# Mutating a nanobody against a DUF982 domain-containing protein

Target, a DUF982 domain-containing protein from Phyllobacteriaceae: MDTTAFRISVRLSLGGDVVEVDTLNEAAEFLRHWPAARRGPVYTCALKGCEAALGGTMKVEDARRAFESFARITGILVNSRRIAVGPGATGLSFPGTAVRH

Starting nanobody, numbered sequentially along the chain: QVQLVESGGGSVQAGGSLRLSCVASGDTSSIYAMGWFRQAPGKEREGVAALRKSSGSTYYADSVKGRFTVSLDNAKNTVYLQMNSLKPEDTALYYCAATPFKILFGFGEAFASYWGQGTQVTVSA

All structures and binding outcomes here are computer predictions, not measurements.

## CDR2 and the middle of CDR3

Round 1 applies R52N/F101L/G106S to the starting nanobody, the initial reference. In CDR2, R52 grazes target G91 and L92. In CDR3, F101 rests against target V19, E29 and F30, and G106 hydrogen-bonds through its backbone to target S93. The combination is predicted to be damaging. The complex cannot be modelled reliably, and no single mutation can be blamed.

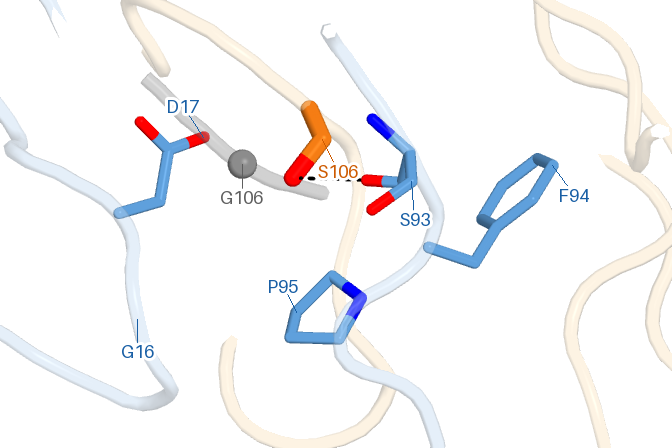
G106S near target G16, D17 and S93, with the old side chain in gray, the new one in orange and target residues in blue. Here and below, any dashes link polar atoms that lie close in one sampled model; the text counts only contacts that most of the models share.

Round 2 tests F107K/G108H/A110M, all in CDR3. The backbones of F107 and G108 bond to target D17, F107 also engages target L92 and S93, and A110 touches target L14. Together the mutations are predicted to be severely damaging, and the binding mode becomes uncertain. Larger side chains at 108 and 110 may crowd this close-fitting stretch.

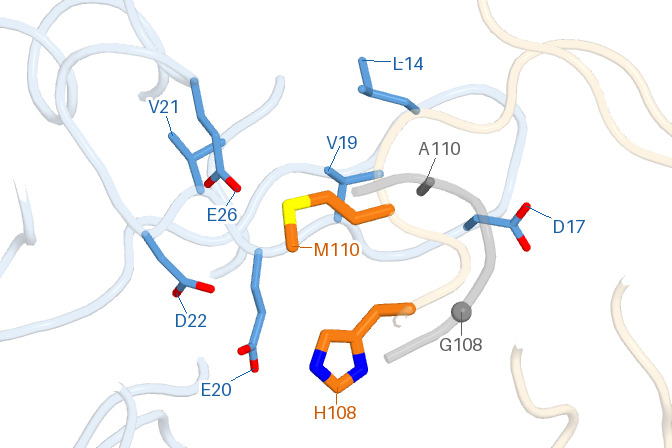
A110M and G108H, with target L14, D17 and V19.

Round 3 makes F105R. F105 forms a backbone hydrogen bond with target V18 and lies against target V18 and A89. The mutation is predicted to be advantageous, and this design becomes the reference. R105 keeps both interactions with V18 and gives up A89. No new contact explains the gain, though a long, charged side chain may suit a strand that also carries the acidic target D17 and E20.

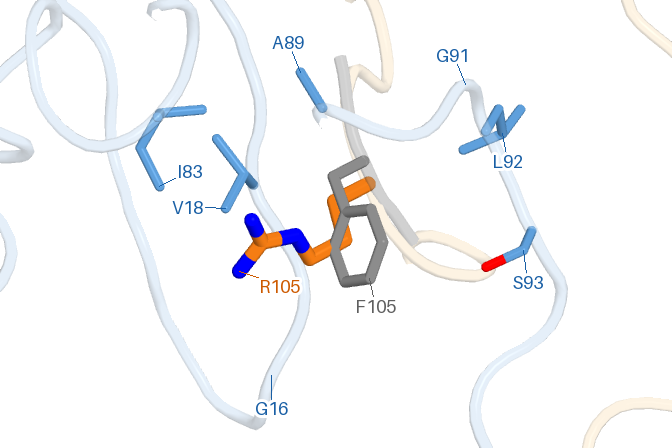
F105R, with target G16, V18 and A89.

## The flanks of CDR3

Round 4 introduces S113Y late in CDR3, where serine touches H33 in a target helix. The prediction is that it is damaging. Y113 hydrogen-bonds to target H33 and the backbone of target E29, and reaches target F94 and P95. However, the nanobody shifts, and L104, A110 and F111 lose contact with target V19, L14 and L12, respectively. Accommodating the ring probably costs more hydrophobic packing than its new bonds repay.

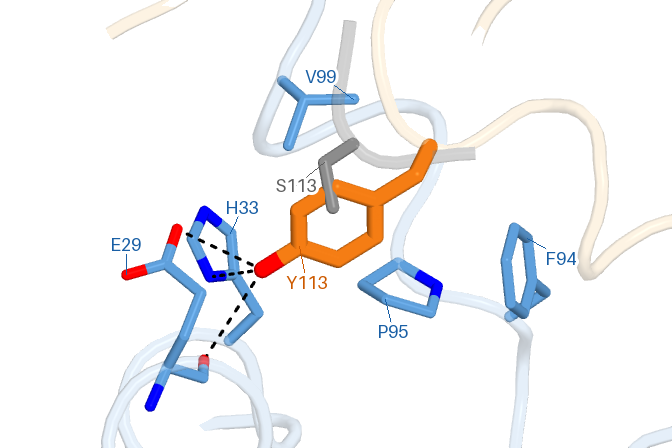
S113Y, with target E29, H33 and F94 and the old binder superimposed on the new pose.

Round 5 turns to P100D, early in CDR3, where proline sits against target E29. This is predicted to be strongly damaging. D100 only brushes target E26, and binder L104 loses target V19. A carboxylate is probably unwelcome near two glutamates, and removing proline may also loosen the loop.

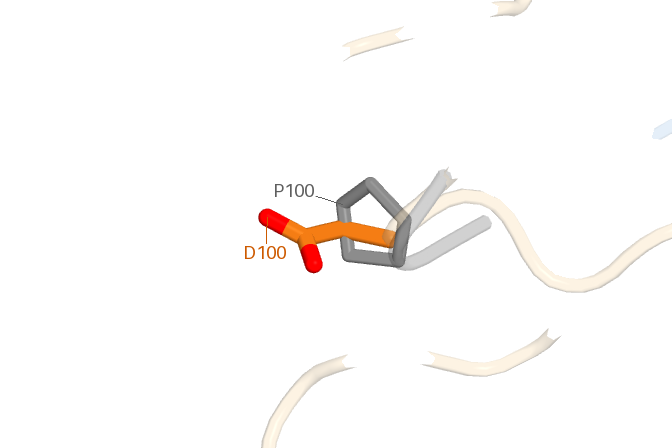
P100D, with the old binder superimposed on the new pose and no target residue close enough to draw.

In round 6, K102Q replaces a lysine that bonds backbone to backbone with target E20 and forms a salt bridge with target D22. The change is predicted to be highly damaging, leaving no dependable model of the complex. Glutamine can still offer the backbone bond, so the missing positive charge is the likelier cause.

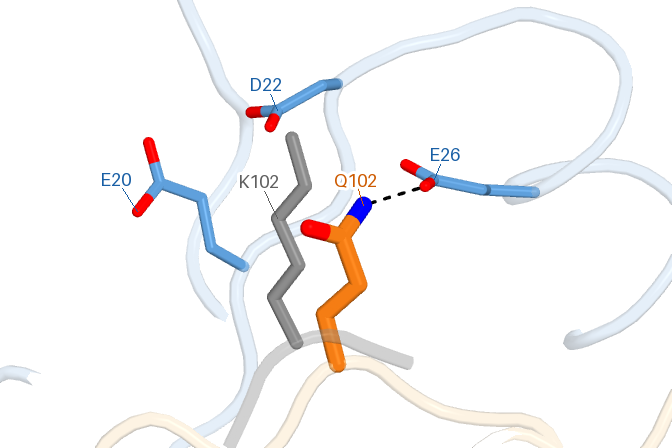
K102Q, with target E20, D22 and E26.

## CDR2 and the loop along the target strand

Round 7 examines G108Y, at a glycine whose backbone bonds to target D17. Tyrosine is predicted to be very damaging, and the nanobody finds no convincing placement. Glycine permits close approach and unusual backbone angles, either of which a bulky ring could prevent.

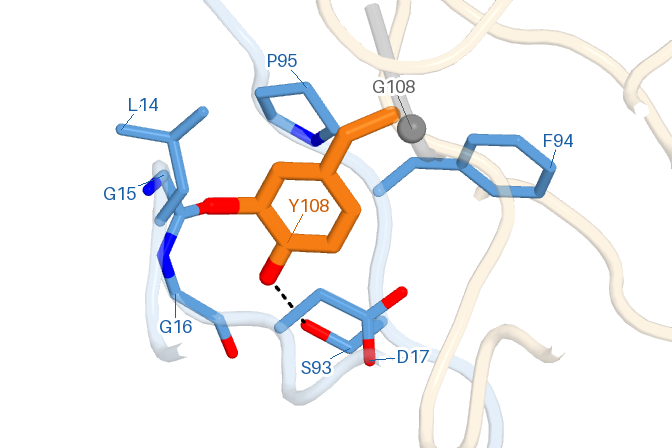
G108Y, with target L14, G15, G16 and D17.

Round 8 makes S55D in CDR2, at a serine with no consistent target contact. The mutation is predicted to be tolerated, with essentially no change, and is not carried forward. D55 also stays clear of the target, which probably explains its neutrality, although binder Y59 picks up a contact with target S93.

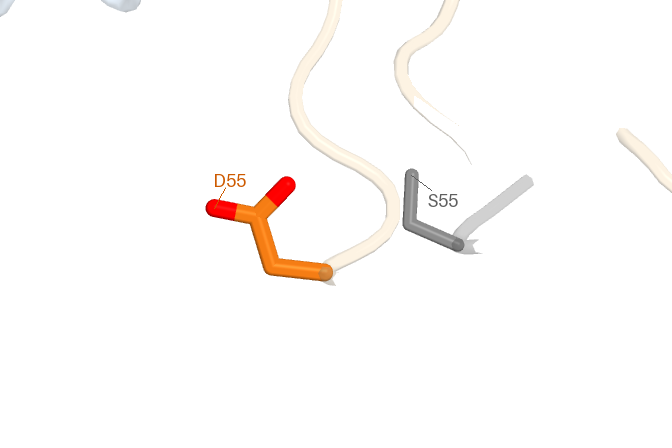
S55D, with no target residue close enough to draw.

Round 9 combines Y59F/K102H/F107V. Y59 touches target L92, K102 engages target E20 and D22, and the F107 backbone bonds to target D17. The set is predicted to be severely damaging, and the model settles on no trustworthy arrangement. Histidine is mostly uncharged at neutral pH, so a lost salt bridge is plausible, as in round 6, but the other mutations may contribute.

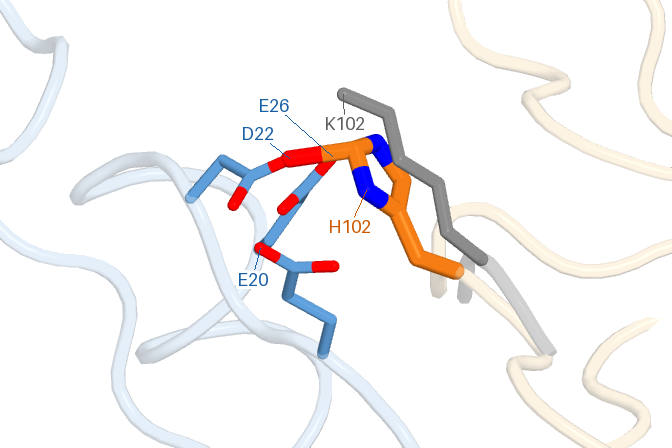
K102H, with target E20, D22 and E26.

Round 10 tests R105W/F111H/Y114F. R105 holds target V18, and F111 nestles among target L12, L14, D17, V19 and F30. Y114 hydrogen-bonds to target E29 and touches target H33. Taken together, the changes are predicted to be damaging. The nanobody moves, W105 trades V18 for target D17 and A84, H111 retains only L14, and F114 has no lasting contact. Binder L104 also loses target R11, V19 and E20. Weaker hydrophobic packing and the missing tyrosine hydroxyl could both matter.

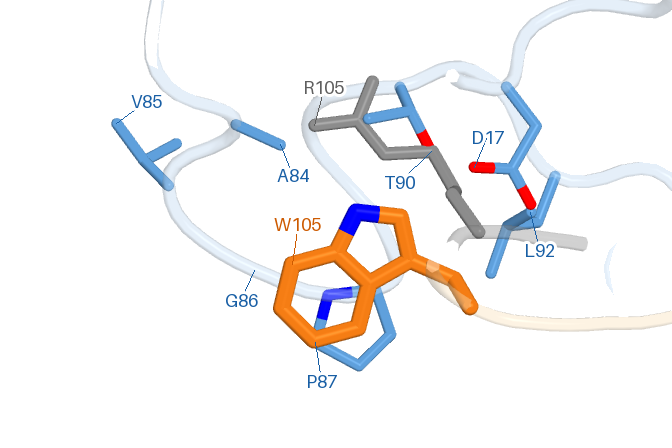
R105W, with target D17, A84 and V85.

Round 11 brings in L104H/F107Y/A110Q. L104 lies across target R11, V18, V19 and E20, with a backbone bond to V18. The F107 and A110 backbones bond to target D17, and A110 touches target L14. This trio is predicted to be strongly damaging, with no reliable bound structure. Each side chain becomes more polar, which may disfavor burial, but their effects cannot be separated.

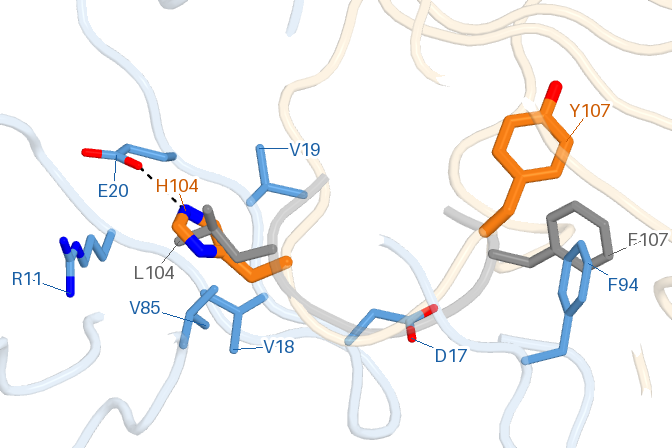
L104H and F107Y, with target R11, D17, V18 and E20.

Round 12 changes that same leucine, over target R11 and V18 to E20, through L104F alone. Phenylalanine is predicted to be highly damaging, and the docking is again uncertain. Since the residue remains hydrophobic, its size or flat shape is the more likely problem.

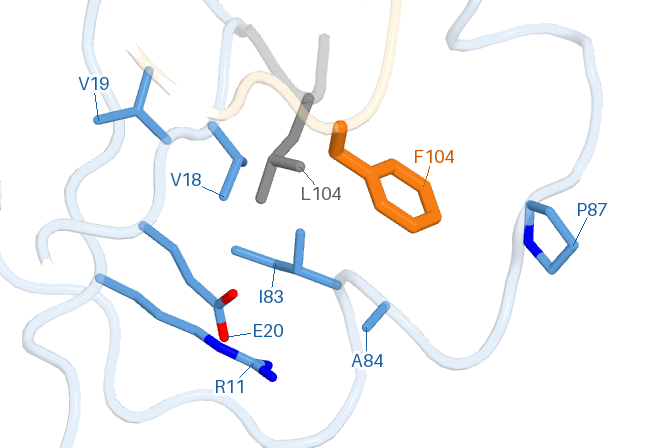
L104F, with target R11, V18, V19 and E20.

Round 13 returns to the glycine bonded to target D17, with G108S. Serine is predicted to be damaging, though less so than tyrosine. S108 keeps the backbone bond and adds a side-chain bond to D17, yet binder L104 loses target V19. Even a small side chain seems to disturb how the loop sits.

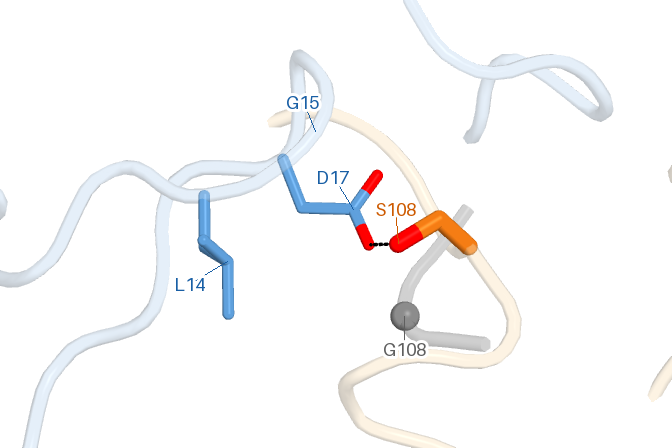
G108S, with target L14, G15 and D17 and the old binder superimposed on the new pose.

## The helix face and the neighboring strand

Round 14 tries S113L at the serine touching target H33. The mutation is predicted to be strongly advantageous, and the design becomes the reference, carrying F105R/S113L. The nanobody shifts, and L113 leans on both target E29 and H33. Leucine probably covers the nonpolar parts of these helix side chains while fitting more easily than the longer, rigid tyrosine.

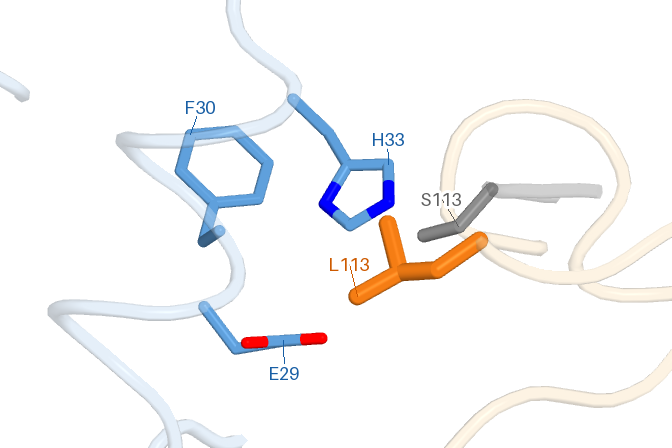
S113L, with target E29, F30 and H33.

Round 15 makes G106R, at a glycine that now only skims target D17. Arginine is predicted to be very damaging. It reaches target G16, L92 and S93, and CDR2 gains contacts as the nanobody moves. Meanwhile, binder R105 loses its backbone bond to target V18, and binder E109 and A110 lose theirs to target D17. The new contacts appear to be poor compensation for these bonds.

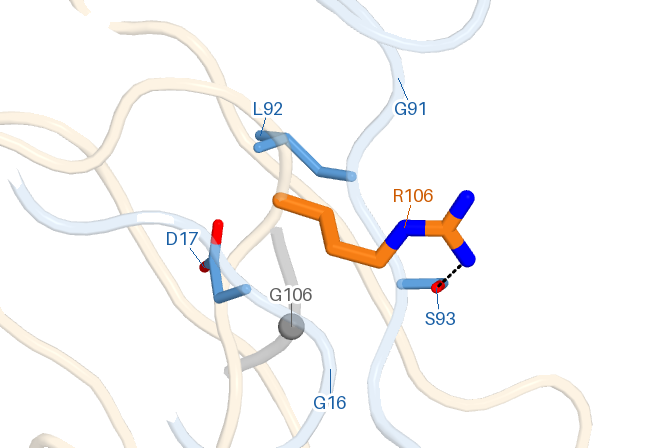
G106R, with target G16, D17, L92 and S93 and the old binder superimposed on the new pose.

Round 16 combines D27G/L104F/R105K. D27, in CDR1, makes no regular target contact. L104 touches target R11 and V18, both L104 and R105 bond to the V18 backbone, and R105 also bonds to the backbone of target G16. The result is predicted to be severely damaging. In a shifted complex, G27 remains out of contact, F104 adds target V19 and E20, and K105 keeps V18 but loses G16. Round 12 makes L104F a suspect despite its extra contacts, although it is not isolated here.

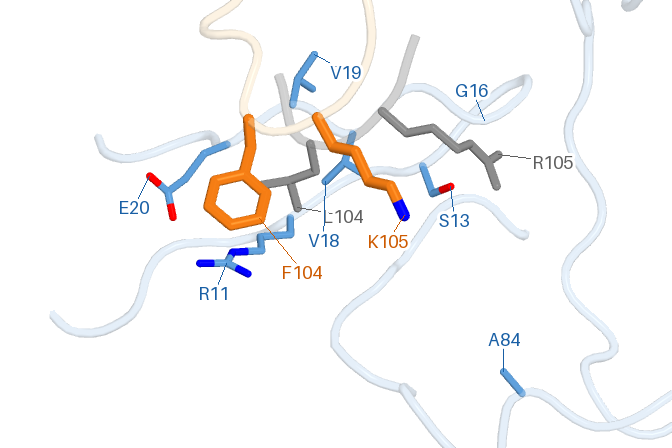
L104F and R105K, with target R11, G16, V18 and E20.

Round 17 tests F101V. The phenylalanine spans target V19 and V21 on the strand and target E26 and F30 on the helix. Valine is predicted to be strongly damaging. Of those partners it keeps only V19, while binder K102 gains some contact with target E20. The short side chain probably cannot fill the space between strand and helix.

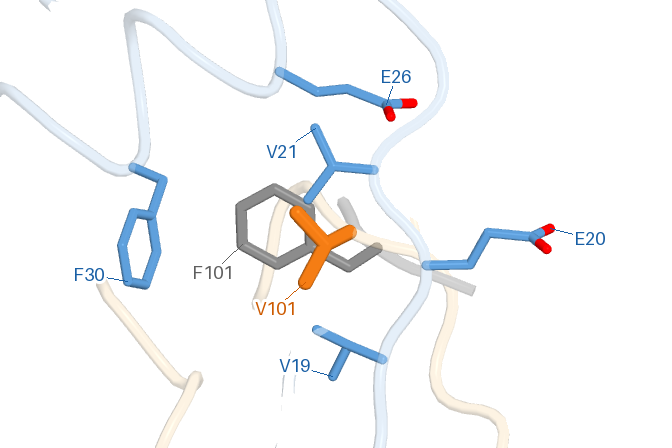
F101V, with target V19, V21, E26 and F30.

Round 18 applies M34V/K102R/L104I. M34, in CDR1, has no persistent target contact. K102 now holds only its backbone bond to target E20, and L104 touches target R11 and V18 and bonds to the V18 backbone. The combination is predicted to be advantageous, and all three mutations enter the reference. The nanobody resettles, with V34 still away from the target. R102 keeps its backbone bond and forms salt bridges with target E20 and D22, while I104 keeps V18 and exchanges R11 for target V19 and E20. Better charge pairing and strand packing are both plausible, but neither is tested alone.

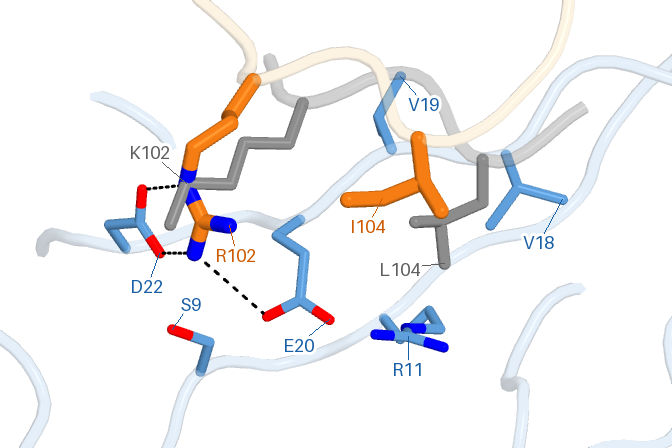
L104I and K102R, with target V18, V19, E20 and D22.

Round 19 makes F101T, at the ring contacting target V19, V21, E26 and F30. Threonine is predicted to be damaging. It retains the first three partners but, like valine, fails to reach F30, suggesting that the site needs a large hydrophobic side chain.

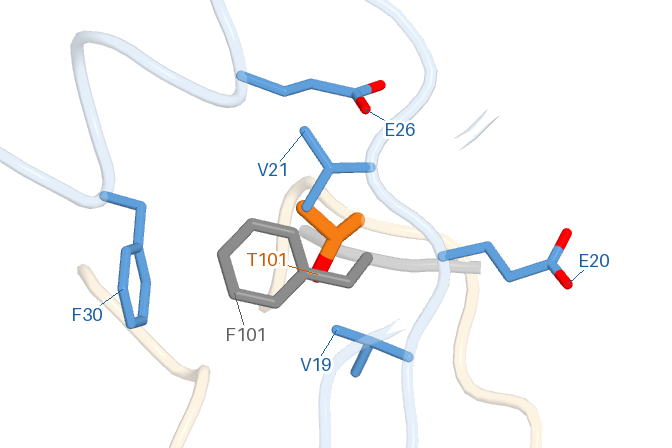
F101T, with target V19, V21, E26 and F30.

## What the target favors

The best design overall comes from round 18. It carries M34V/K102R/L104I/F105R/S113L, has a confidently modelled interface, and is predicted to bind far better than the starting nanobody.

Its sequence: QVQLVESGGGSVQAGGSLRLSCVASGDTSSIYAVGWFRQAPGKEREGVAALRKSSGSTYYADSVKGRFTVSLDNAKNTVYLQMNSLKPEDTALYYCAATPFRIIRGFGEAFALYWGQGTQVTVSA

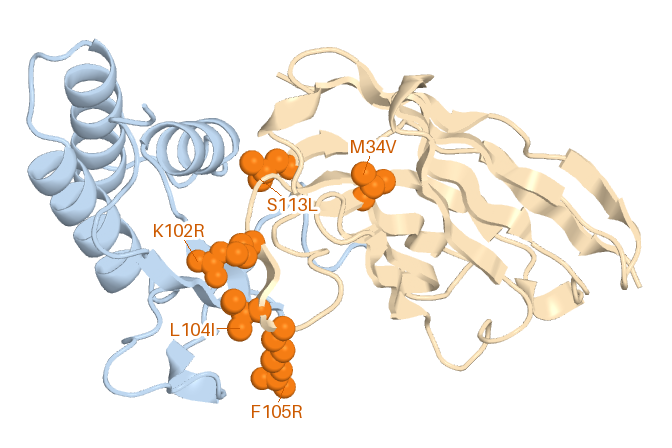
The whole final complex, with the target in pale blue, the binder in pale orange and side chains that differ from the start as orange spheres.

The predictions favor a CDR3 that pairs with the target strand, using the backbones of binder residues 102, 104 and 105 to bond to target E20 and V18. The backbones of binder residues 107 to 110 gather around target D17. Along the strand, the preferred binder side chains are a positive one at 102, facing target E20 and D22, an aliphatic one at 104, and arginine at 105.

Hydrophobic packing completes the modelled interface. Binder F101 bridges strand and helix, and binder F111 covers target L12, L14, V19 and F30, although its role is never tested alone. On the helix, the predictions favor binder L113 against target E29 and H33, with binder Y114 retaining a hydrogen bond to E29.

In the binder, the predictions argue against aspartate at 100, a small residue at 101, loss of charge at 102, phenylalanine at 104, tyrosine at 113, and replacement of the glycines at 106 and 108. Extra contacts are not expected to help when they come at the expense of the loop's backbone bonds or its hydrophobic fit.